# Edits to a minibinder against a bacterial DUF985 domain-containing protein

The target was a bacterial DUF985 domain-containing protein.

Target sequence: MDTKEDIIKKLGLLPLPGEGGYYRETYRSGATVDAKSVGIDAEGRRSVGTAIFYLVGPDEFSALHRLKTDELFHFYAGDPVEMLQISEDGTVKKVLLGPDVLSGHEPQVLVQAGVWQGTRLQGRGSWALLGTTMAPGFEFSDFELGARKALTARYPKLTADIERFTRSE

Starting binder sequence: MTTREEREKFVKKMLKAVRQMKAKEEGEKFLDVVIFFYKPMGVPKEELAEIRRLLEEVIAAIQ

Modelled complex:
């Protein structure tokens, strides 16, 4: 049985501050595009695409955050993952990332640009190894970590969900 | 905002990860990521400086 620590070491994963979990960028295209030319409301250039590994264990989660570009999640191994998506208008989508397609797991999930997203292990899982691809690729200037206070003020009917996917204060 | 205790535990994980790196450039890029996340979270400036110092020390030791 593989442990989370063994996977971190094998894949060279780094702890991800703020959001939580562990990551490593494994691909970044050398080709770039101007952000505004592809509809991103931001200055500068973006790689055509990036990919990472993302690992989550039971003592952490991916806190709610949003990006200016689309992110596609891929389930690779481990236990199922709950994903929460909150659209700008407050519409909620809940997804179970996992390998058992016939039981309602989704092994591949799109999070559209501008959608608040968070992930955590379902129940008492041990770990989950995911990949994400972004096109255009990830830049830190496109990343916004959600604040619990601001999100619950904006979406008061979603307070319980937001609290499960944010850290206090 | 995370507590100082939670951040100190996380810093230990970060130091462990950096010690296993094979290139100083990788460590330097990771330090930028750490500061990017902690600064807008309101981590006190003195704490950020100590985190930077600790990581820089370990980065300098990468073979």
């Amino acid at each position: 049985m593989d442990t989370k620590e063994d996977i971190i070491k094998k894949l060279g994963l780094l702890p991800l501050p703020g959001e939580g979990g562990y990551y490593r960028e494994t691909y970044r295209s050398g080709a770039t595009v101007d952000a505004k030319s592809v509809g991103i409301d931001a200055e500068g250039r973006r790689s055509v695409g990036t990919a990472i590994f993302y690992l989550v264990g039971p003592d952490e989660f991916s806190a709610l955050h949003r990006l200016k570009t689309d992110e596609l999640f891929h389930f690779y191994a481990g236990d199922p993952v709950e994903m929460l998506q909150i659209s700008e208008d407050g519409t909620v989508k809940k997804v179970l990332l996992g390998p058992d397609v016939l039981s309602g797991h989704e092994p591949q999930v799109l999070v559209q640009a501008g959608v608040w997203q968070g992930t955590r292990l379902q129940g008492r899982g041990s770990w989950a190894l995911l990949g994400t691809t972004m096109a255009p690729g990830f830049e830190f200037s496109d990343f916004e970590l959600g604040a619990r206070k601001a999100l619950t003020a904006r979406y008061p009917k979603l307070t319980a969900d937001i609290e499960r996917f944010t850290r206090s204060e | 905002m995370t507590t100082r205790e939670e951040r100190e535990k996380f810093v230990k994980k970060m130091l462990k990860a950096v010690r296993q790196m094979k290139a100083k450039e990788e460590g330097e890029k990771f330090l930028d990521v750490v500061i990017f996340f902690y600064k807008p979270m309101g981590v006190p400036k003195e704490e950020l400086a100590e985190i930077r110092r600790l990581l820089e020390e370990v980065i300098a030791a990468i073979q």

All structures and changes in binding described here were predicted by computation, not measured.

## 1. F to Y at position 37

The first candidate changed F to Y at position 37, in the binder's second helix, and was predicted to be damaging relative to the starting design, which served as the reference. Tyrosine adds a polar hydroxyl to the aromatic ring. Neither design could be placed reliably on the target, so no contact explained the loss. The edit was dropped.

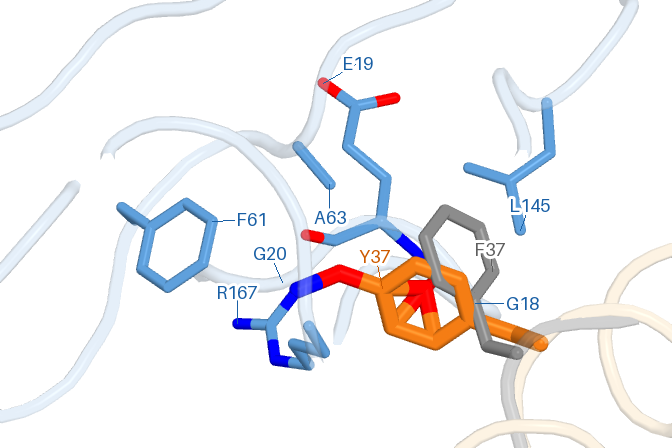
F to Y at position 37, with the old binder laid onto the new pose, the old side chain in gray, the new one in orange, and target residues including G18, E19 and L145 in blue. Throughout, dashed lines are the polar contacts of just the one model drawn; the discussion ignores those that don't recur across predictions.

## 2. F to V at position 30

Changing F to V at position 30, also in the second helix, was expected to reduce affinity. Valine is smaller than phenylalanine, and its branching next to the backbone suits helices poorly. Either property might have mattered, but both binding poses were uncertain. The starting design remained the reference.

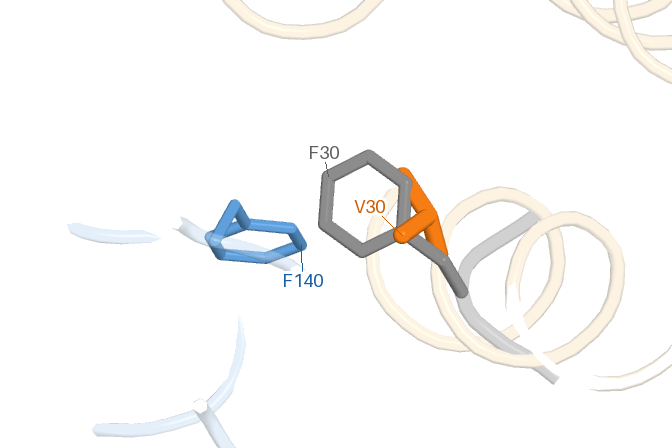
F to V at position 30, with the old binder laid onto the new pose and target F140 shown.

## 3. F to L at position 30

The edit of F to L at position 30 was predicted to be damaging and was discarded. Again there was no dependable pose to interpret. Leucine is hydrophobic and sits comfortably in a helix, however, which suggested that the problem it shared with valine was the missing aromatic ring.

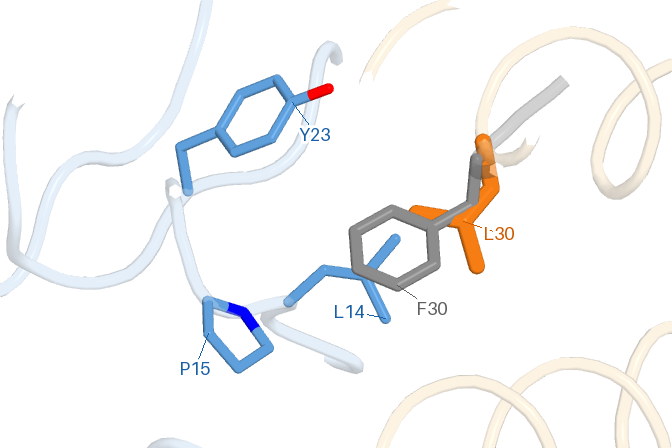
F to L at position 30, shown with target L14, P15 and Y23.

## 4. F to E at position 10

In the first helix, F to E at position 10 was expected to enhance affinity greatly. Whereas the starting design had no reliable placement, this candidate took up a defined one, with binder E10 just brushing target L16, P17 and G18.

Such light contact hardly accounted for so large a gain. Perhaps the bulky ring had hindered the approach to this stretch of the target, or a polar residue better suited a partly exposed site. The candidate became the reference.

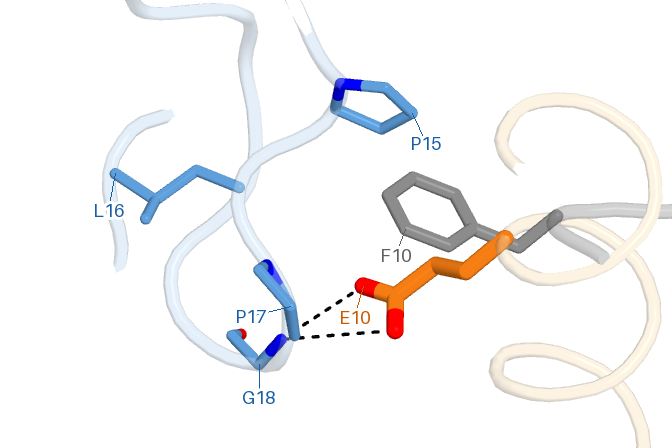
F to E at position 10, beside target P15, L16, P17 and G18.

## 5. M to G at position 14

The next candidate carried M to G at position 14, one turn along the first helix, and was predicted to be damaging. Binder M14 had rested against target P15 and P17, whereas glycine only grazed P15. A salt bridge between binder K16 and target E5 also disappeared.

Proline rings offer a nonpolar surface that methionine can cover and glycine cannot. Glycine may also have loosened the helix. The reference kept M14.

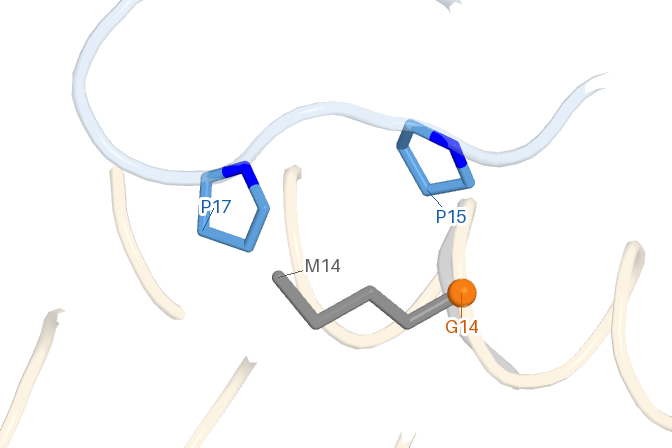
M to G at position 14, with target P15 and P17.

## 6. F to Y at position 30

Changing F to Y at position 30 was predicted to be advantageous. Binder F30 had lain against target L14 and P15. Tyrosine kept the L14 contact and formed a hydrogen bond to the backbone of P15, while binder K13 lost its contact with that proline.

The likely benefit was that tyrosine preserved the ring while supplying a polar partner for the target's backbone. Y30 joined E10 in the new reference.

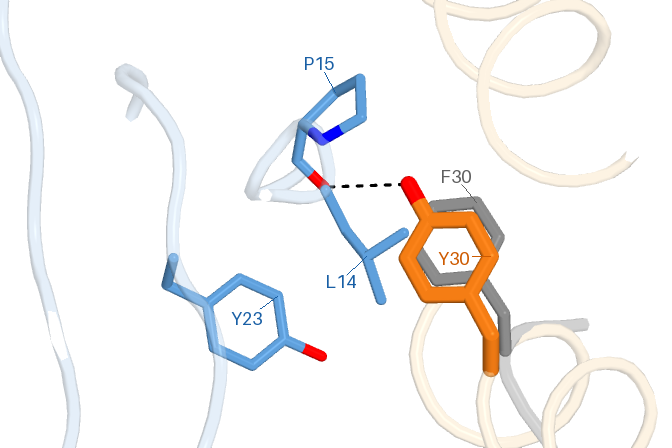
F to Y at position 30, shown with target L14, P15 and Y23.

## 7. F to V at position 36

An edit of F to V at position 36, in the second helix, was expected to reduce affinity sharply. In the reference, binder F36 leaned against target F140, pairing two aromatic side chains. With valine, the binder could no longer be positioned with confidence. The shorter side chain probably failed to replace that broad hydrophobic contact, and F36 was retained.

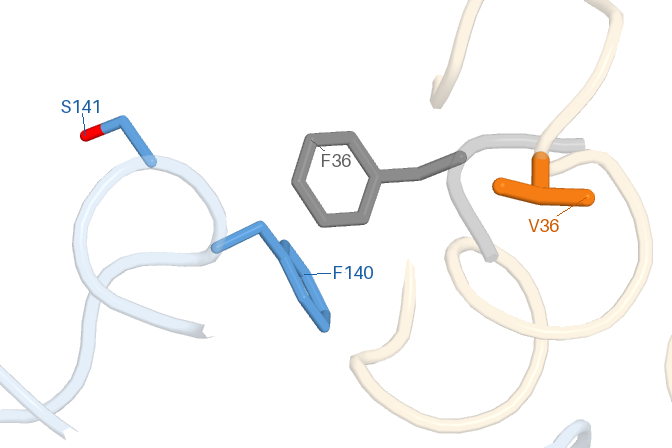
F to V at position 36, with the candidate laid onto the reference pose near target F140 and S141.

## 8. M to E at position 41

Farther along the second helix, M to E at position 41 was predicted to be severely damaging. Binder M41 had touched target G18 and L145, but the candidate had no trustworthy pose. Neither target residue offers a positive charge, so drawing a carboxylate out of water here may have been costly. The edit was not kept.

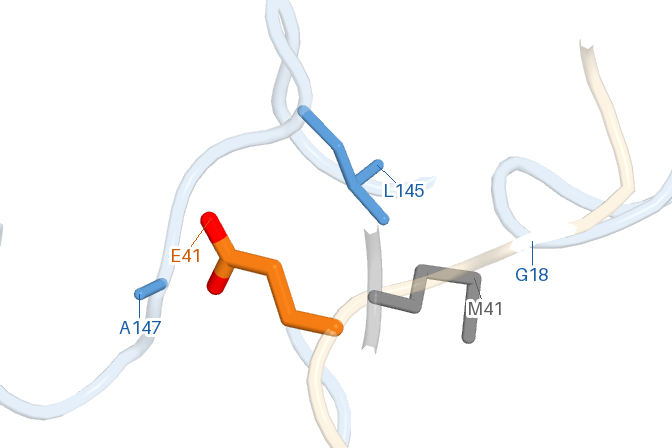
M to E at position 41, with the candidate laid onto the reference pose near target G18, L145 and A147.

## 9. E to S at position 10

The edit of E to S at position 10 was predicted to be tolerated, with affinity about unchanged. Glutamate had made only glancing contact with target P17 and G18, and serine made similarly faint contact with target P15.

Because a small neutral residue did about as well, the earlier gain here probably owed more to replacing phenylalanine with something polar than to adding a negative charge. E10 stayed in the reference.

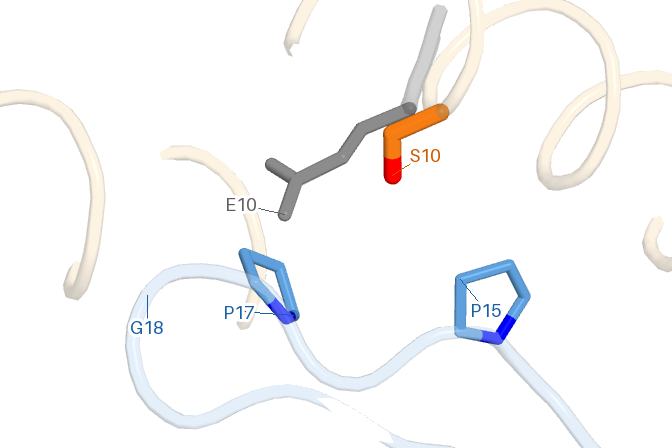
E to S at position 10, beside target P15, P17 and G18.

## 10. A to F at position 17

A candidate with A to F at position 17, in the first helix, was expected to have reduced affinity. Alanine had skimmed target L13, L14 and P15, while phenylalanine pressed against target I8, L14, P15 and Y22. Binder K13 gained contact with target P15, and binder M14 lost it.

More contact at one position thus did not make a better design. The large ring may have shifted the helix and disturbed the fit of its neighbours. Alanine was retained.

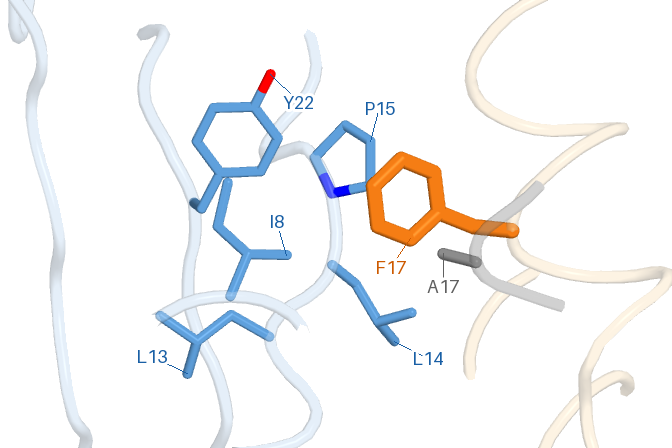
A to F at position 17, among target I8, L13, L14, P15 and Y22.

## 11. F to I at position 36

Changing F to I at position 36 was predicted to be strongly damaging. The edit removed the ring that had met target F140, and the binder's placement became uncertain. Isoleucine is larger than valine and thoroughly nonpolar, so hydrophobicity alone appeared insufficient. Both residues lack a flat ring and branch near the backbone, and these candidates could not separate the two effects. The reference was unchanged.

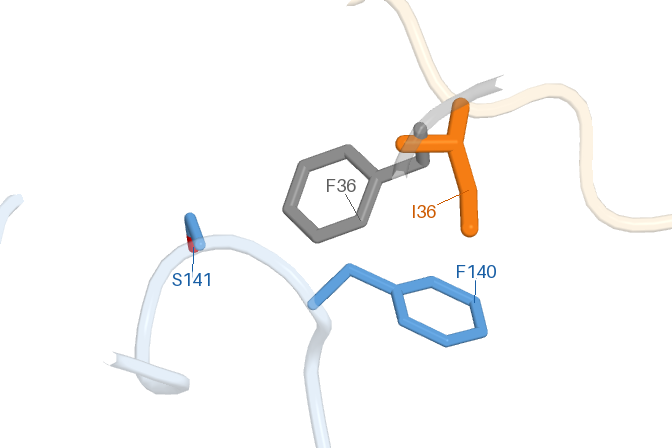
F to I at position 36, with the candidate laid onto the reference pose beside target F140 and S141.

## 12. M to G at position 14

The edit of M to G at position 14, this time in the reference containing Y30, was expected to reduce affinity. Contact with target P15 and P17 again dwindled to a light touch on P15. No salt bridge was lost on this occasion, which pointed to the missing side chain or a more flexible helix as the common cause. M14 stayed.

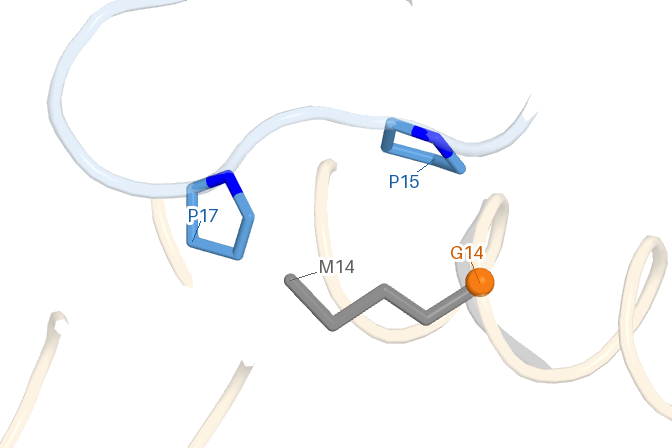
M to G at position 14, shown with target P15 and P17.

## 13. Y to Q at position 30

The next edit, Y to Q at position 30, was predicted to be highly damaging. Glutamine preserved both the contact with target L14 and the hydrogen bond to the backbone of target P15, and it added a hydrogen bond to target Y23. Elsewhere, binder V33 gained contact with target P17, while binder M41 lost contact with target G18.

These contacts did not explain the size of the loss. Together with the valine and leucine results, it suggested that the aromatic ring itself mattered and that hydrogen bonds were no substitute. Y30 was kept.

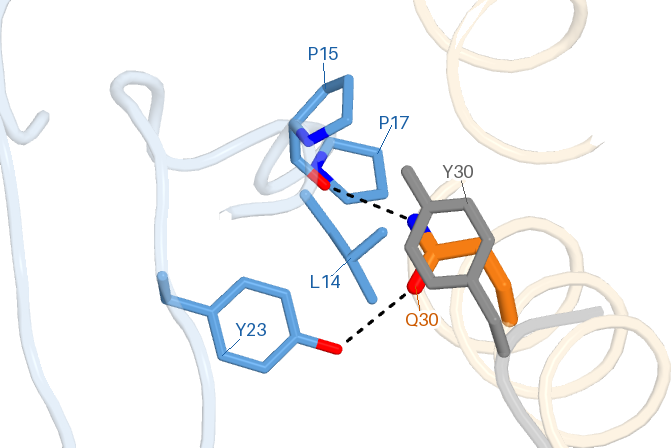
Y to Q at position 30, with target L14, P15, P17 and Y23.

## 14. P to L at position 40

In the second helix, P to L at position 40 was expected to enhance affinity by a wide margin. Proline had made no persistent contact with the target, whereas leucine settled against target F143 and L145. The binder's N-terminus also engaged, with M1 forming a backbone-to-backbone hydrogen bond to target S168 and T2 meeting target G18 and E19. Binder F37 lost contact with target F140, as did binder M41 with target L145.

Leucine plausibly helped both by covering a hydrophobic patch and by restoring the backbone NH that proline lacks, which would steady the helix. This candidate became the reference, carrying E10, Y30 and L40.

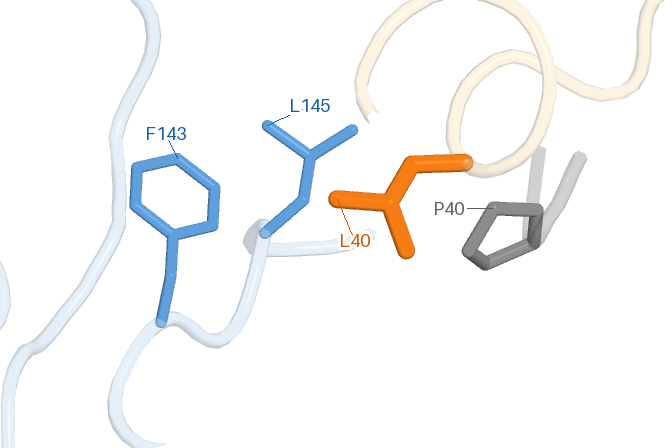
P to L at position 40, beside target F143 and L145.

## 15. Y to L at position 38

Changing Y to L at position 38, in the second helix, was predicted to be damaging. Both side chains rested on target P17, but the candidate lost the hydrogen bond from binder M1 to target S168 and the contacts of binder T2 with target G18 and E19. The larger tyrosine may have supported an arrangement that brought the N-terminus within reach of the target. The edit was dropped.

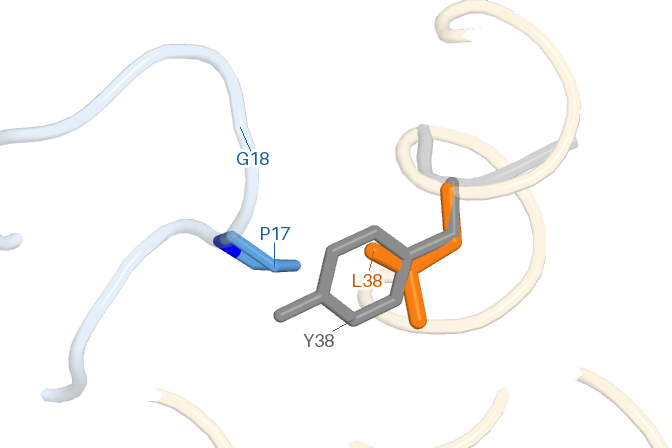
Y to L at position 38, with target P17 and G18.

## 16. M to F at position 14

The edit of M to F at position 14 was expected to leave affinity about the same. Phenylalanine maintained the contacts with target P15 and P17 and also reached target L16, while binder T2 lost touch with target E19. Set beside the glycine results, this suggested a need for nonpolar bulk, with some freedom of shape. The reference retained methionine.

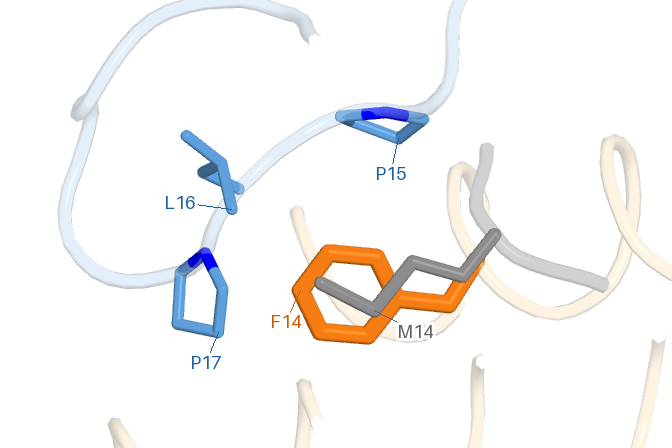
M to F at position 14, beside target P15, L16 and P17.

## 17. L to M at position 40

An edit of L to M at position 40 was predicted to be tolerated, with no clear gain or loss. Leucine had contacted target F143 and L145, and methionine kept only L145. Both residues are hydrophobic and favor helices, so those shared properties probably mattered more than reaching F143 from this position. L40 remained.

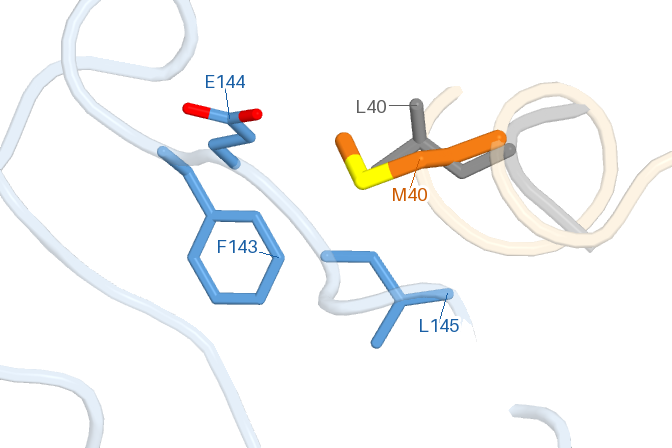
L to M at position 40, with target F143, E144 and L145.

## 18. M to P at position 41

Changing M to P at position 41 was expected to reduce affinity. Methionine had lain against target P17 and G18, whereas proline met target L145. Binder T2 lost its contacts with target G18 and E19.

Two changes looked helpful but did not compensate: binder K13 gained a hydrogen bond to target Y22, and binder E6 no longer sat near the like charge of target E19. Proline may have distorted the helix as well as giving up contact with the target's loop. The edit was discarded.

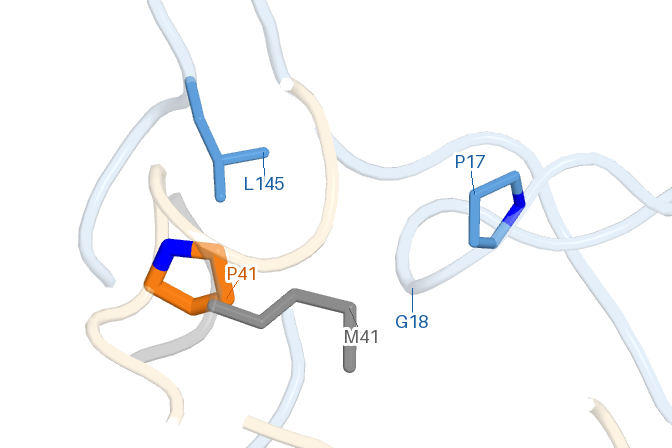
M to P at position 41, shown with target P17, G18 and L145.

## The final design and what the predictions favored

The best design overall was candidate 14, which combined F to E at position 10, F to Y at position 30 and P to L at position 40. It had a confidently modelled interface and was predicted to bind far better than the start.

Final binder sequence: MTTREEREKEVKKMLKAVRQMKAKEEGEKYLDVVIFFYKLMGVPKEELAEIRRLLEEVIAAIQ

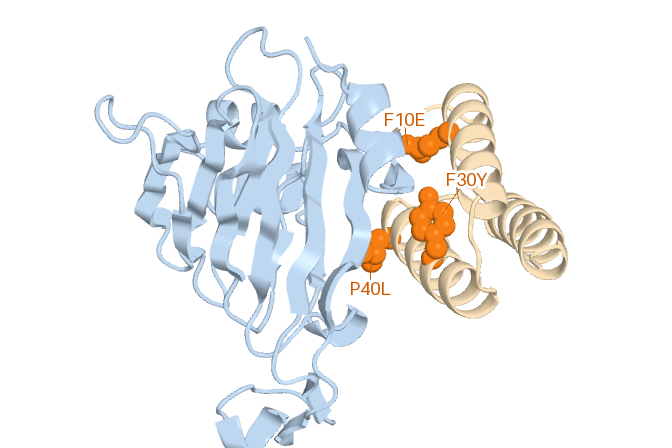
The whole final complex, with the target in pale blue, the binder in pale orange and the side chains that differ from the start as orange spheres.

The predictions favored covering two largely nonpolar regions of the target. The first ran from target L14 to G18, with Y23 alongside. Here binder position 30 did best with tyrosine, which combined ring contacts to target L14 and Y23 with a hydrogen bond to the P15 backbone. Position 14 suited a large hydrophobic residue, either methionine or phenylalanine. Binder V34, F37, Y38 and M41 gathered around target P17. Position 10 suited a polar residue: E10 finally formed hydrogen bonds to the backbone of target G18 and E19, although serine had done about as well in an earlier reference.

The second region comprised target F140, F143 and L145. Against it, the predictions favored phenylalanine at binder position 36 and a helix-forming hydrophobic residue, leucine or methionine, at position 40. The final model also held a salt bridge from binder K29 to target E25 and contacts from the binder's N-terminus, but those positions were never edited.

The predictions weighed most heavily against phenylalanine at binder position 10, glutamine at 30, valine or isoleucine at 36, proline at 40 and glutamate at 41. They also disfavored glycine at 14, phenylalanine at 17, valine or leucine at 30, tyrosine at 37, leucine at 38 and proline at 41. Overall, they favored a small residue at 17 and an unbroken second helix presenting aromatic side chains at 30, 36, 37 and 38.